Nanobody designs against tRNA 2-thiouridine synthesizing protein A

The target is tRNA 2-thiouridine synthesizing protein A from Thiohalomonas denitrificans.

Target sequence: MVNWIQRMLSRKQEATVLAVPHTVTLPQTGEVTISRTLDCIGAACPRPQLLTMRVLDELEEGEVIELLSDNPATVETLPALMFSQGGTHMATLKRGDHWRIYMRKGVYEVPKKRF

Starting nanobody: QVQLVESGGGLVQAGGSLRLSCAASGRTSSIYVMGWFRQAQGKEREFVATINWSSGITYYTNSVKGRFTISRDDATNTVYLQMNSLKPEDTAIYYCAALRRYTDGPEGVITSLDYWGQGTQVTVSS

Modelled complex:
């Protein structure tokens, strides 16, 4: 019941998807083209997780998304979610008062050897 | 460096049960998810189940829901996969996997390191 009012108020902070491709330079990876940006600033769980899964279903293998979040739970859970949802966590970058989380369509592959 | 060692595989008749174990050793303090994947002969590896280390939240692929249960022992960094009502279609090599958080690089950068076991064979006869 109380959550109904909070859900009404938070609707204007609902996550949005931007499909304007752009390029970002990631540590260790270099230049990467971003196919979708998911603006999840102000969004509570499970909205960022659900949106990520939906967008991944729409992507081609190897495409990269950028998710913006100010919620520590999202930062903690999305890399683990990739294991189960056909994606790979590439990096999470702290940017002032929010994080940018980079994820690629495509499952983890078993390395032959890890040192 | 993280090592993962699976055990508990074997041959079982359809309808039977097996319990797989995976012990993690080495730099385990920043593991944040562990789980199981499987690969049947001639097929691509597929996700089976994962457990988030801190929250205990679990995920299962649809074909094992209600039959398989993933659990963990925090004290020993061990995960288990209880497999009930086994079917011939569950025949595969089962791999333990872990995702470790890496924060030792540049300030404000978090990456993930994935680790894999050698696999344990599960064979379900009809």
């Amino acid at each position: 019941m109380v959550n109904w009012i909070q859900r009404m108020l938070s609707r204007k902070q609902e996550a949005t998807v931007l499909a304007v491709p752009h390029t970002v330079t990631l540590p260790q990876t270099g230049e990467v083209t971003i196919s979708r940006t998911l603006d999840c600033i102000g969004a509570a769980c499970p909205r960022p997780q659900l949106l990520t899964m939906r967008v991944l279903d729409e992507l081609e293998e190897g495409e990269v998304i950028e998710l913006l979040s100010d919620n520590p739970a999202t930062v903690e859970t999305l890399p683990a979610l990739m294991f189960s949802q056909g994606g790979t966590h590439m990096a999470t970058l702290k940017r002032g008062d929010h994080w940018r989380i980079y994820m690629r369509k495509g499952v983890y592959e078993v390395p032959k050897k890890r040192f | 460096q993280v090592q993962l060692v699976e055990s508990g595989g074997g041959l079982v008749q359809a309808g039977g049960s097996l319990r797989l174990s995976c012990a993690a050793s080495g730099r385990t303090s920043s593991i944040y998810v562990m789980g199981w994947f499987r690969q049947a002969q001639g097929k691509e590896r597929e996700f089976v189940a994962t457990i988030n280390w801190s929250s205990g939240i679990t995920y299962y692929t649809n074909s094992v829901k209600g039959r398989f249960t993933i659990s963990r022992d925090d004290a020993t960094n061990t995960v288990y996969l209880q497999m009930n009502s086994l079917k011939p279609e569950d025949t595969a090599i089962y791999y333990c996997a872990a995702l470790r958080r890496y924060t030792d690089g540049p300030e404000g950068v978090i990456t993930s390191l994935d680790y894999w076991g050698q696999g344990t064979q599960v064979t379900v006869s009809s």

All structures and binding changes here are computed predictions, not laboratory measurements.

The first design, Y59F+L99I+D114F, is predicted to bind far worse than the start, which remains the working design. Originally, binder Y59 rests against target L81 and S84, binder L99 against target F83 and Y108, and binder D114 against target Y108 while forming a salt bridge and a backbone hydrogen bond with target R114. Phenylalanine cannot keep that salt bridge, but the variant has no reliable pose, and no single replacement can be blamed.

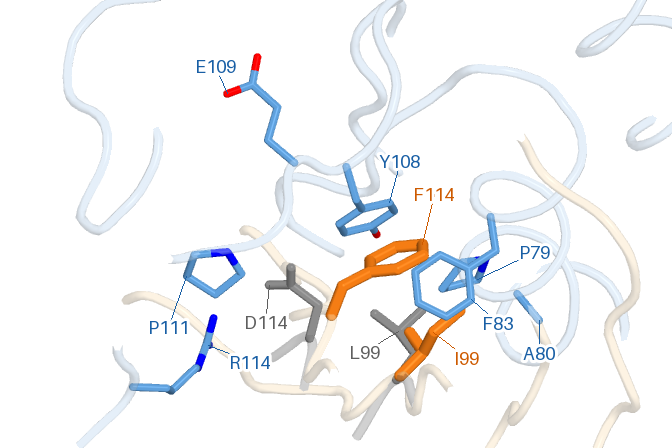
D114F+L99I is laid onto the earlier pose near target F83, Y108 and R114, with old side chains gray, new ones orange and target residues blue. Here and below, any dashes link polar atoms that lie close in one sampled model; the text follows the consensus of the predictions, so the two can differ.

If the binder acquires A98R in CDR3, the complex is expected to be far less stable. The alanine only grazes target F83. A long, charged arginine may not fit there, though its placement is uncertain.

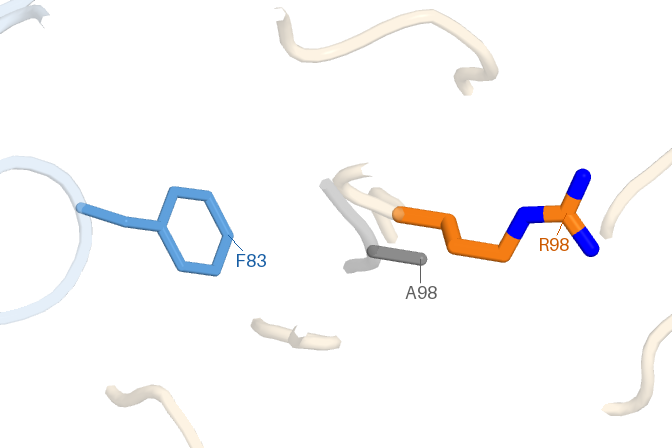
A98R is shown beside target F83.

With S54R in CDR2, predicted target engagement falls sharply. The serine lies just within reach of target E76, so arginine might seem to offer a salt bridge, yet no dependable complex emerges. A nearby opposite charge is apparently not enough.

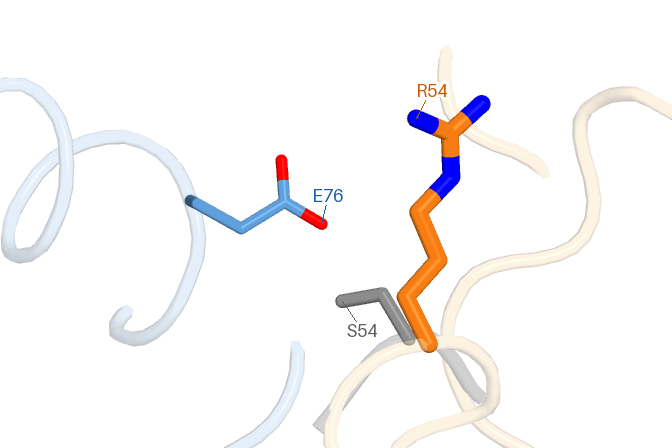
S54R is laid onto the earlier pose near target E76.

Given E107G in CDR3, affinity is predicted to drop steeply. The glutamate has no consistent target contact and the variant cannot be placed reliably, so contacts do not explain this. Glycine may make the loop too flexible.

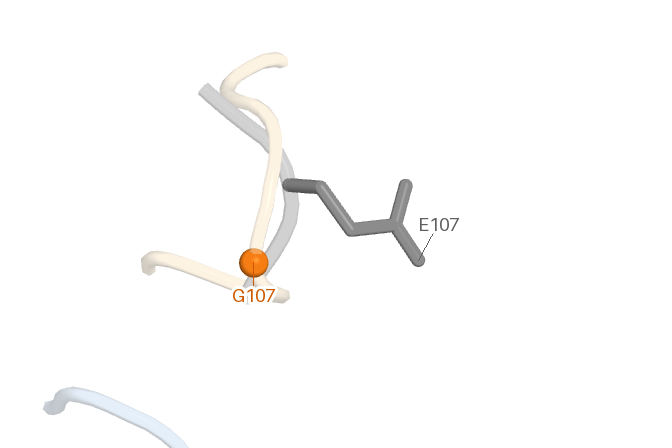
E107G is shown with no target residue close enough to draw.

The computed effect of S54F+V109M on binding is strongly detrimental. Binder S54 only brushes target E76, whereas V109 in CDR3 nestles against target P27 and L93. Either larger side chain could disturb the fit, and the new contacts are uncertain.

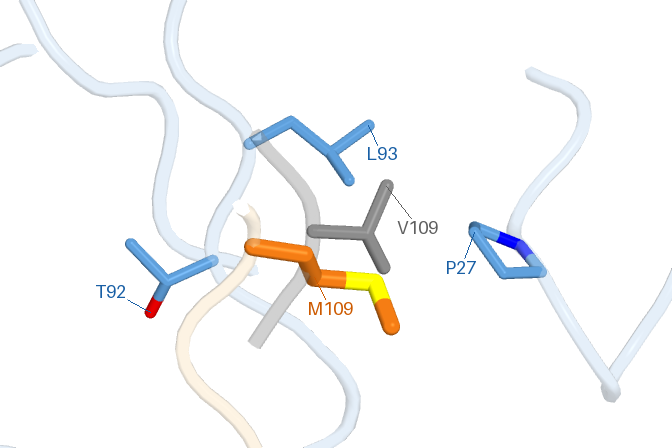
V109M is shown with target P27, T92 and L93.

The G108Q design is predicted to be a much worse binder than the working design. This CDR3 glycine makes a backbone-to-backbone hydrogen bond with target K94. Glutamine could in principle make the same bond, and without a trustworthy pose the loss is unexplained.

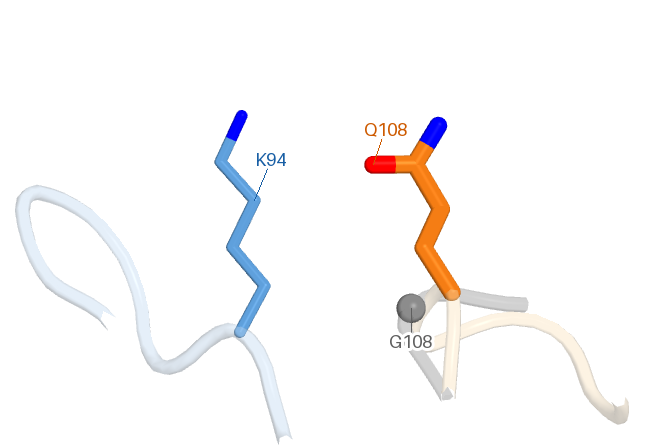
G108Q is shown beside target K94.

Once the binder acquires Y32F+N52D, the modelled complex is more stable, and this becomes the working design. In CDR1, F32 lies against target P79 and A80 as the tyrosine did, suggesting that this nonpolar patch needs no hydroxyl. In CDR2, D52 only skims target A80, like the asparagine before it. These unchanged contacts do not reveal which replacement helps.

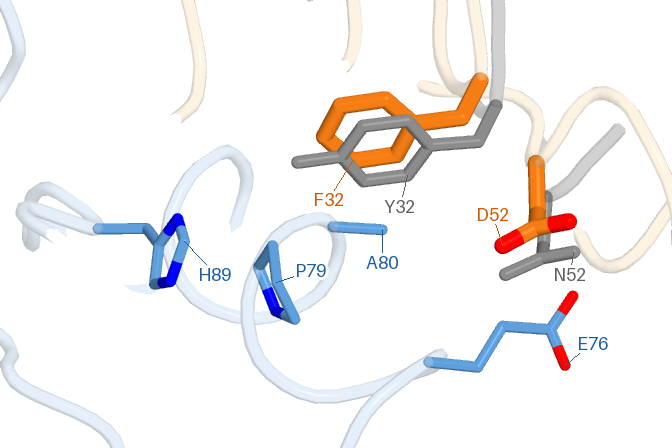
Y32F+N52D is shown with target E76, P79, A80 and H89.

With S54R+Y102F+D114N, predicted engagement is greatly reduced. In the working design, binder S54 and Y102 have no lasting target contact, and binder D114 meets target Y108 but no longer target R114. The variant has no dependable pose. S54R fares badly alone and may contribute again.

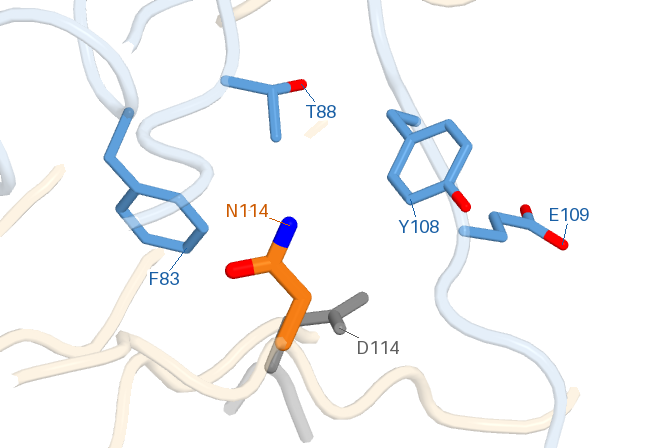
D114N is shown with target F83, T88, Y108 and E109.

Given F32W+L99V+D114N, affinity is expected to decrease greatly. Binder W32 keeps target P79, trades A80 for E76 and H89, and hydrogen-bonds to the E76 backbone. The shorter binder V99 keeps target F83 but loses Y108, and binder N114 shifts from target Y108 to F83. Framework R45 also loses target V110. The lost packing around target Y108 may outweigh what tryptophan adds, a reminder that a new hydrogen bond need not improve a design.

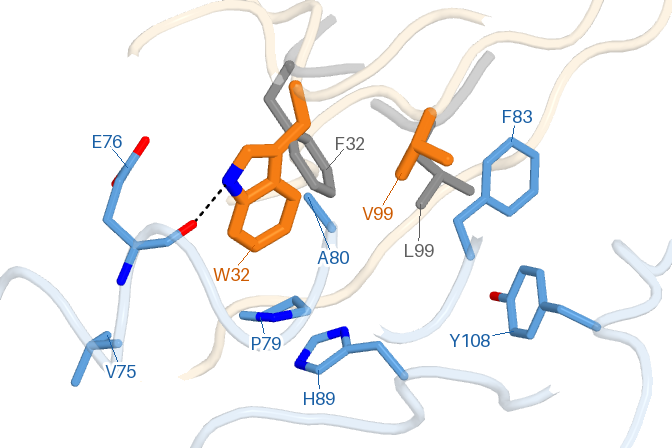
F32W+L99V is shown with target E76, P79, A80, F83, H89 and Y108.

The predicted effect of L99F is severely detrimental. Leucine at this CDR3 position touches the rings of target F83 and Y108, while the variant cannot be positioned with confidence. Phenylalanine is also hydrophobic, so size or shape is the likelier problem.

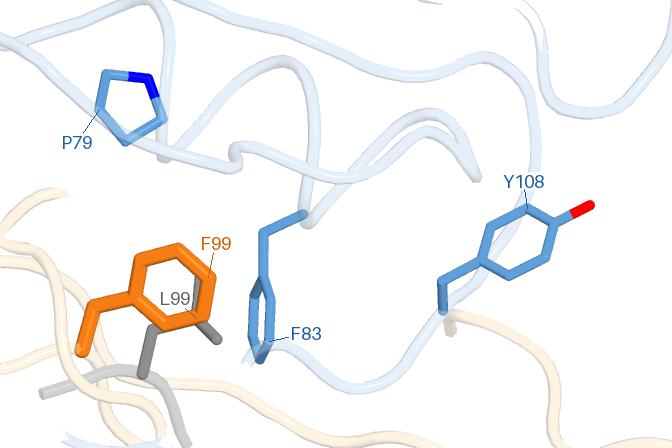
L99F is shown with target P79, F83 and Y108.

The V109F+I110V design is computed to bind far worse than the working design. Beforehand, binder V109 sits against target P27 and L93, and binder I110 pairs its backbone with that of target T92. A bulky ring or a shortened neighbor might upset this pairing along the target strand, but no reliable pose confirms it.

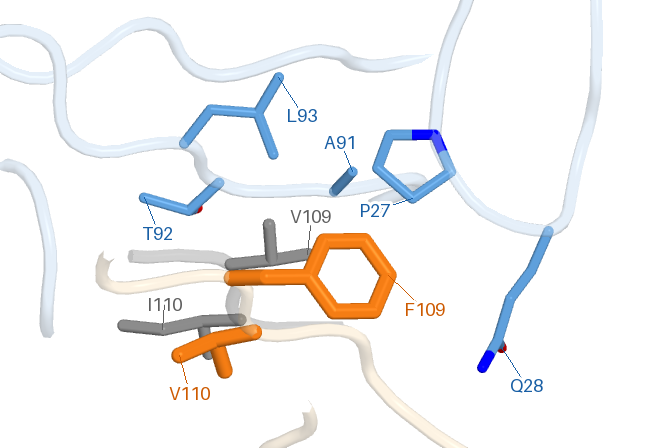
V109F+I110V is shown with target P27, Q28, A91, T92 and L93.

Should the binder acquire V33Q+L99F+D114E, the complex is predicted to be much less stable. Binder V33 in CDR1 covers target A80 and F83, and binder L99 and D114 share target Y108. The new contacts are uncertain. Polar glutamine may suit that nonpolar patch poorly, although L99F alone could account for the loss.

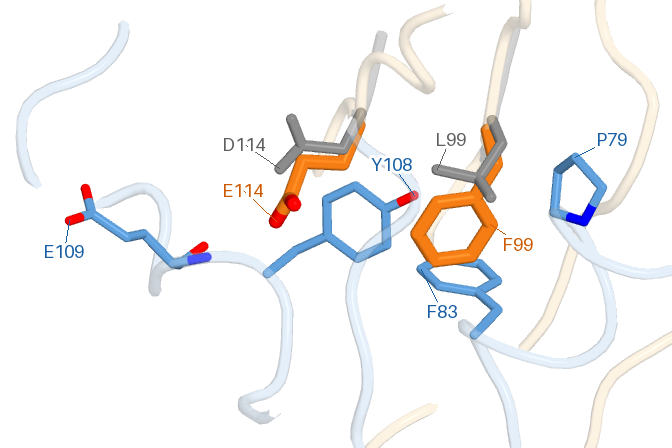
D114E+L99F is laid onto the earlier pose near target P79, F83, Y108 and E109.

With A98Q+T111V+Y115E in CDR3, modelled engagement falls far below that of the working design. There, binder A98 grazes target F83, binder T111 leans on target A91, and binder Y115 has no persistent target contact. The variant's pose is unresolved. As with A98R, crowding at position 98 is possible, but it is not isolated here.

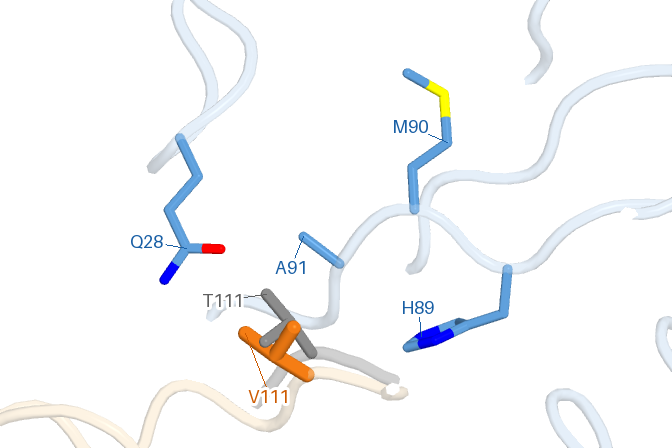
T111V is shown with target Q28, H89, M90 and A91.

Given D114P, predicted affinity increases, and the replacement joins the working design. Proline keeps the aspartate's contact with target Y108, while elsewhere binder Y59 loses target S84. Its compact ring may suit the tyrosine and stiffen the end of CDR3. Phenylalanine, asparagine and glutamate offer no such backbone restraint, though they appear here only alongside other replacements.

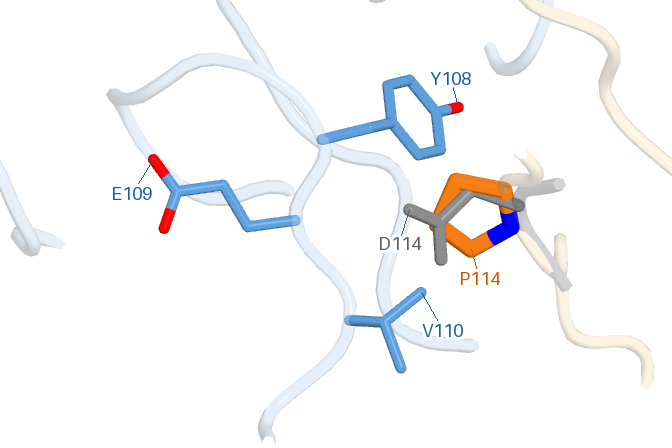
D114P is shown with target Y108, E109 and V110.

The predicted effect of G105D+P106R+G108E in CDR3 is favorable, and all three are kept. Binder positions 105 and 106 make no steady contact with the target before or after. Binder G108 by now only brushes target T92, whereas E108 restores the backbone hydrogen bond with target K94. Since G108Q fares badly in the starting design, simply replacing this glycine is an unlikely explanation. Charge or the combined loop shape may matter.

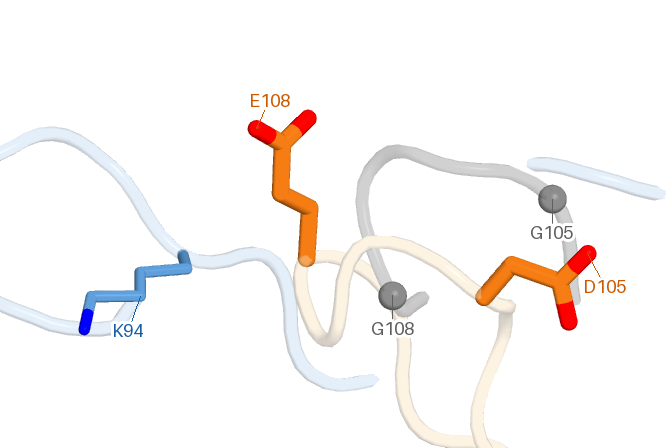
G108E+G105D is shown with target K94.

The best design overall carries Y32F+N52D+G105D+P106R+G108E+D114P. It is predicted to bind far better than the start, with a confidently modelled interface.

Final sequence: QVQLVESGGGLVQAGGSLRLSCAASGRTSSIFVMGWFRQAQGKEREFVATIDWSSGITYYTNSVKGRFTISRDDATNTVYLQMNSLKPEDTAIYYCAALRRYTDDREEVITSLPYWGQGTQVTVSS

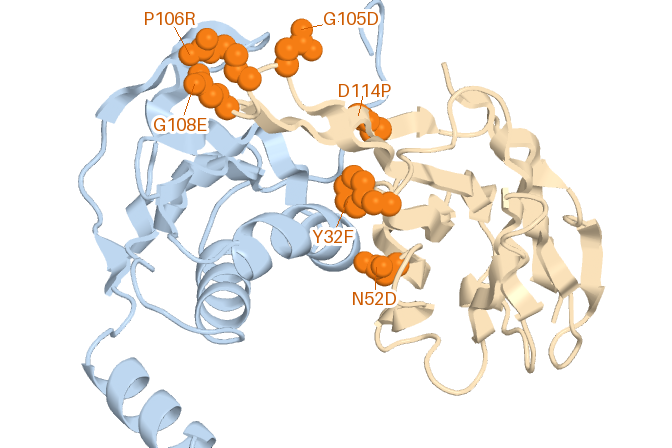
The whole final complex is shown with the target pale blue, the binder pale orange and side chains that differ from the start as orange spheres.

The predictions favor a largely nonpolar binder surface over the target's helical patch. Binder F32 covers target P79 and A80, binder V33, F37, T50, A97 and L99 surround target F83, and the aromatic binder residues F47 and Y59 meet target S84. Leucine is preferred at binder position 99, where it also reaches target Y108. Proline at binder position 114 suits that same tyrosine, while framework W116 lies against target V110 and P111.

They also favor a CDR3 that runs along the target strand. Binder E108 and I110 form backbone hydrogen bonds with target K94 and T92, the compact binder V109 fits against target P27 and L93, binder T111 meets target A91, and the small, polar binder S112 hydrogen-bonds to target H89.

In the binder, the predictions argue against arginine at 54 or 98, phenylalanine at 99, glycine at 107 and glutamine alone at 108. Larger side chains at 32 and 109 and a polar one at 33 also look unfavorable, though that evidence comes only from combined replacements.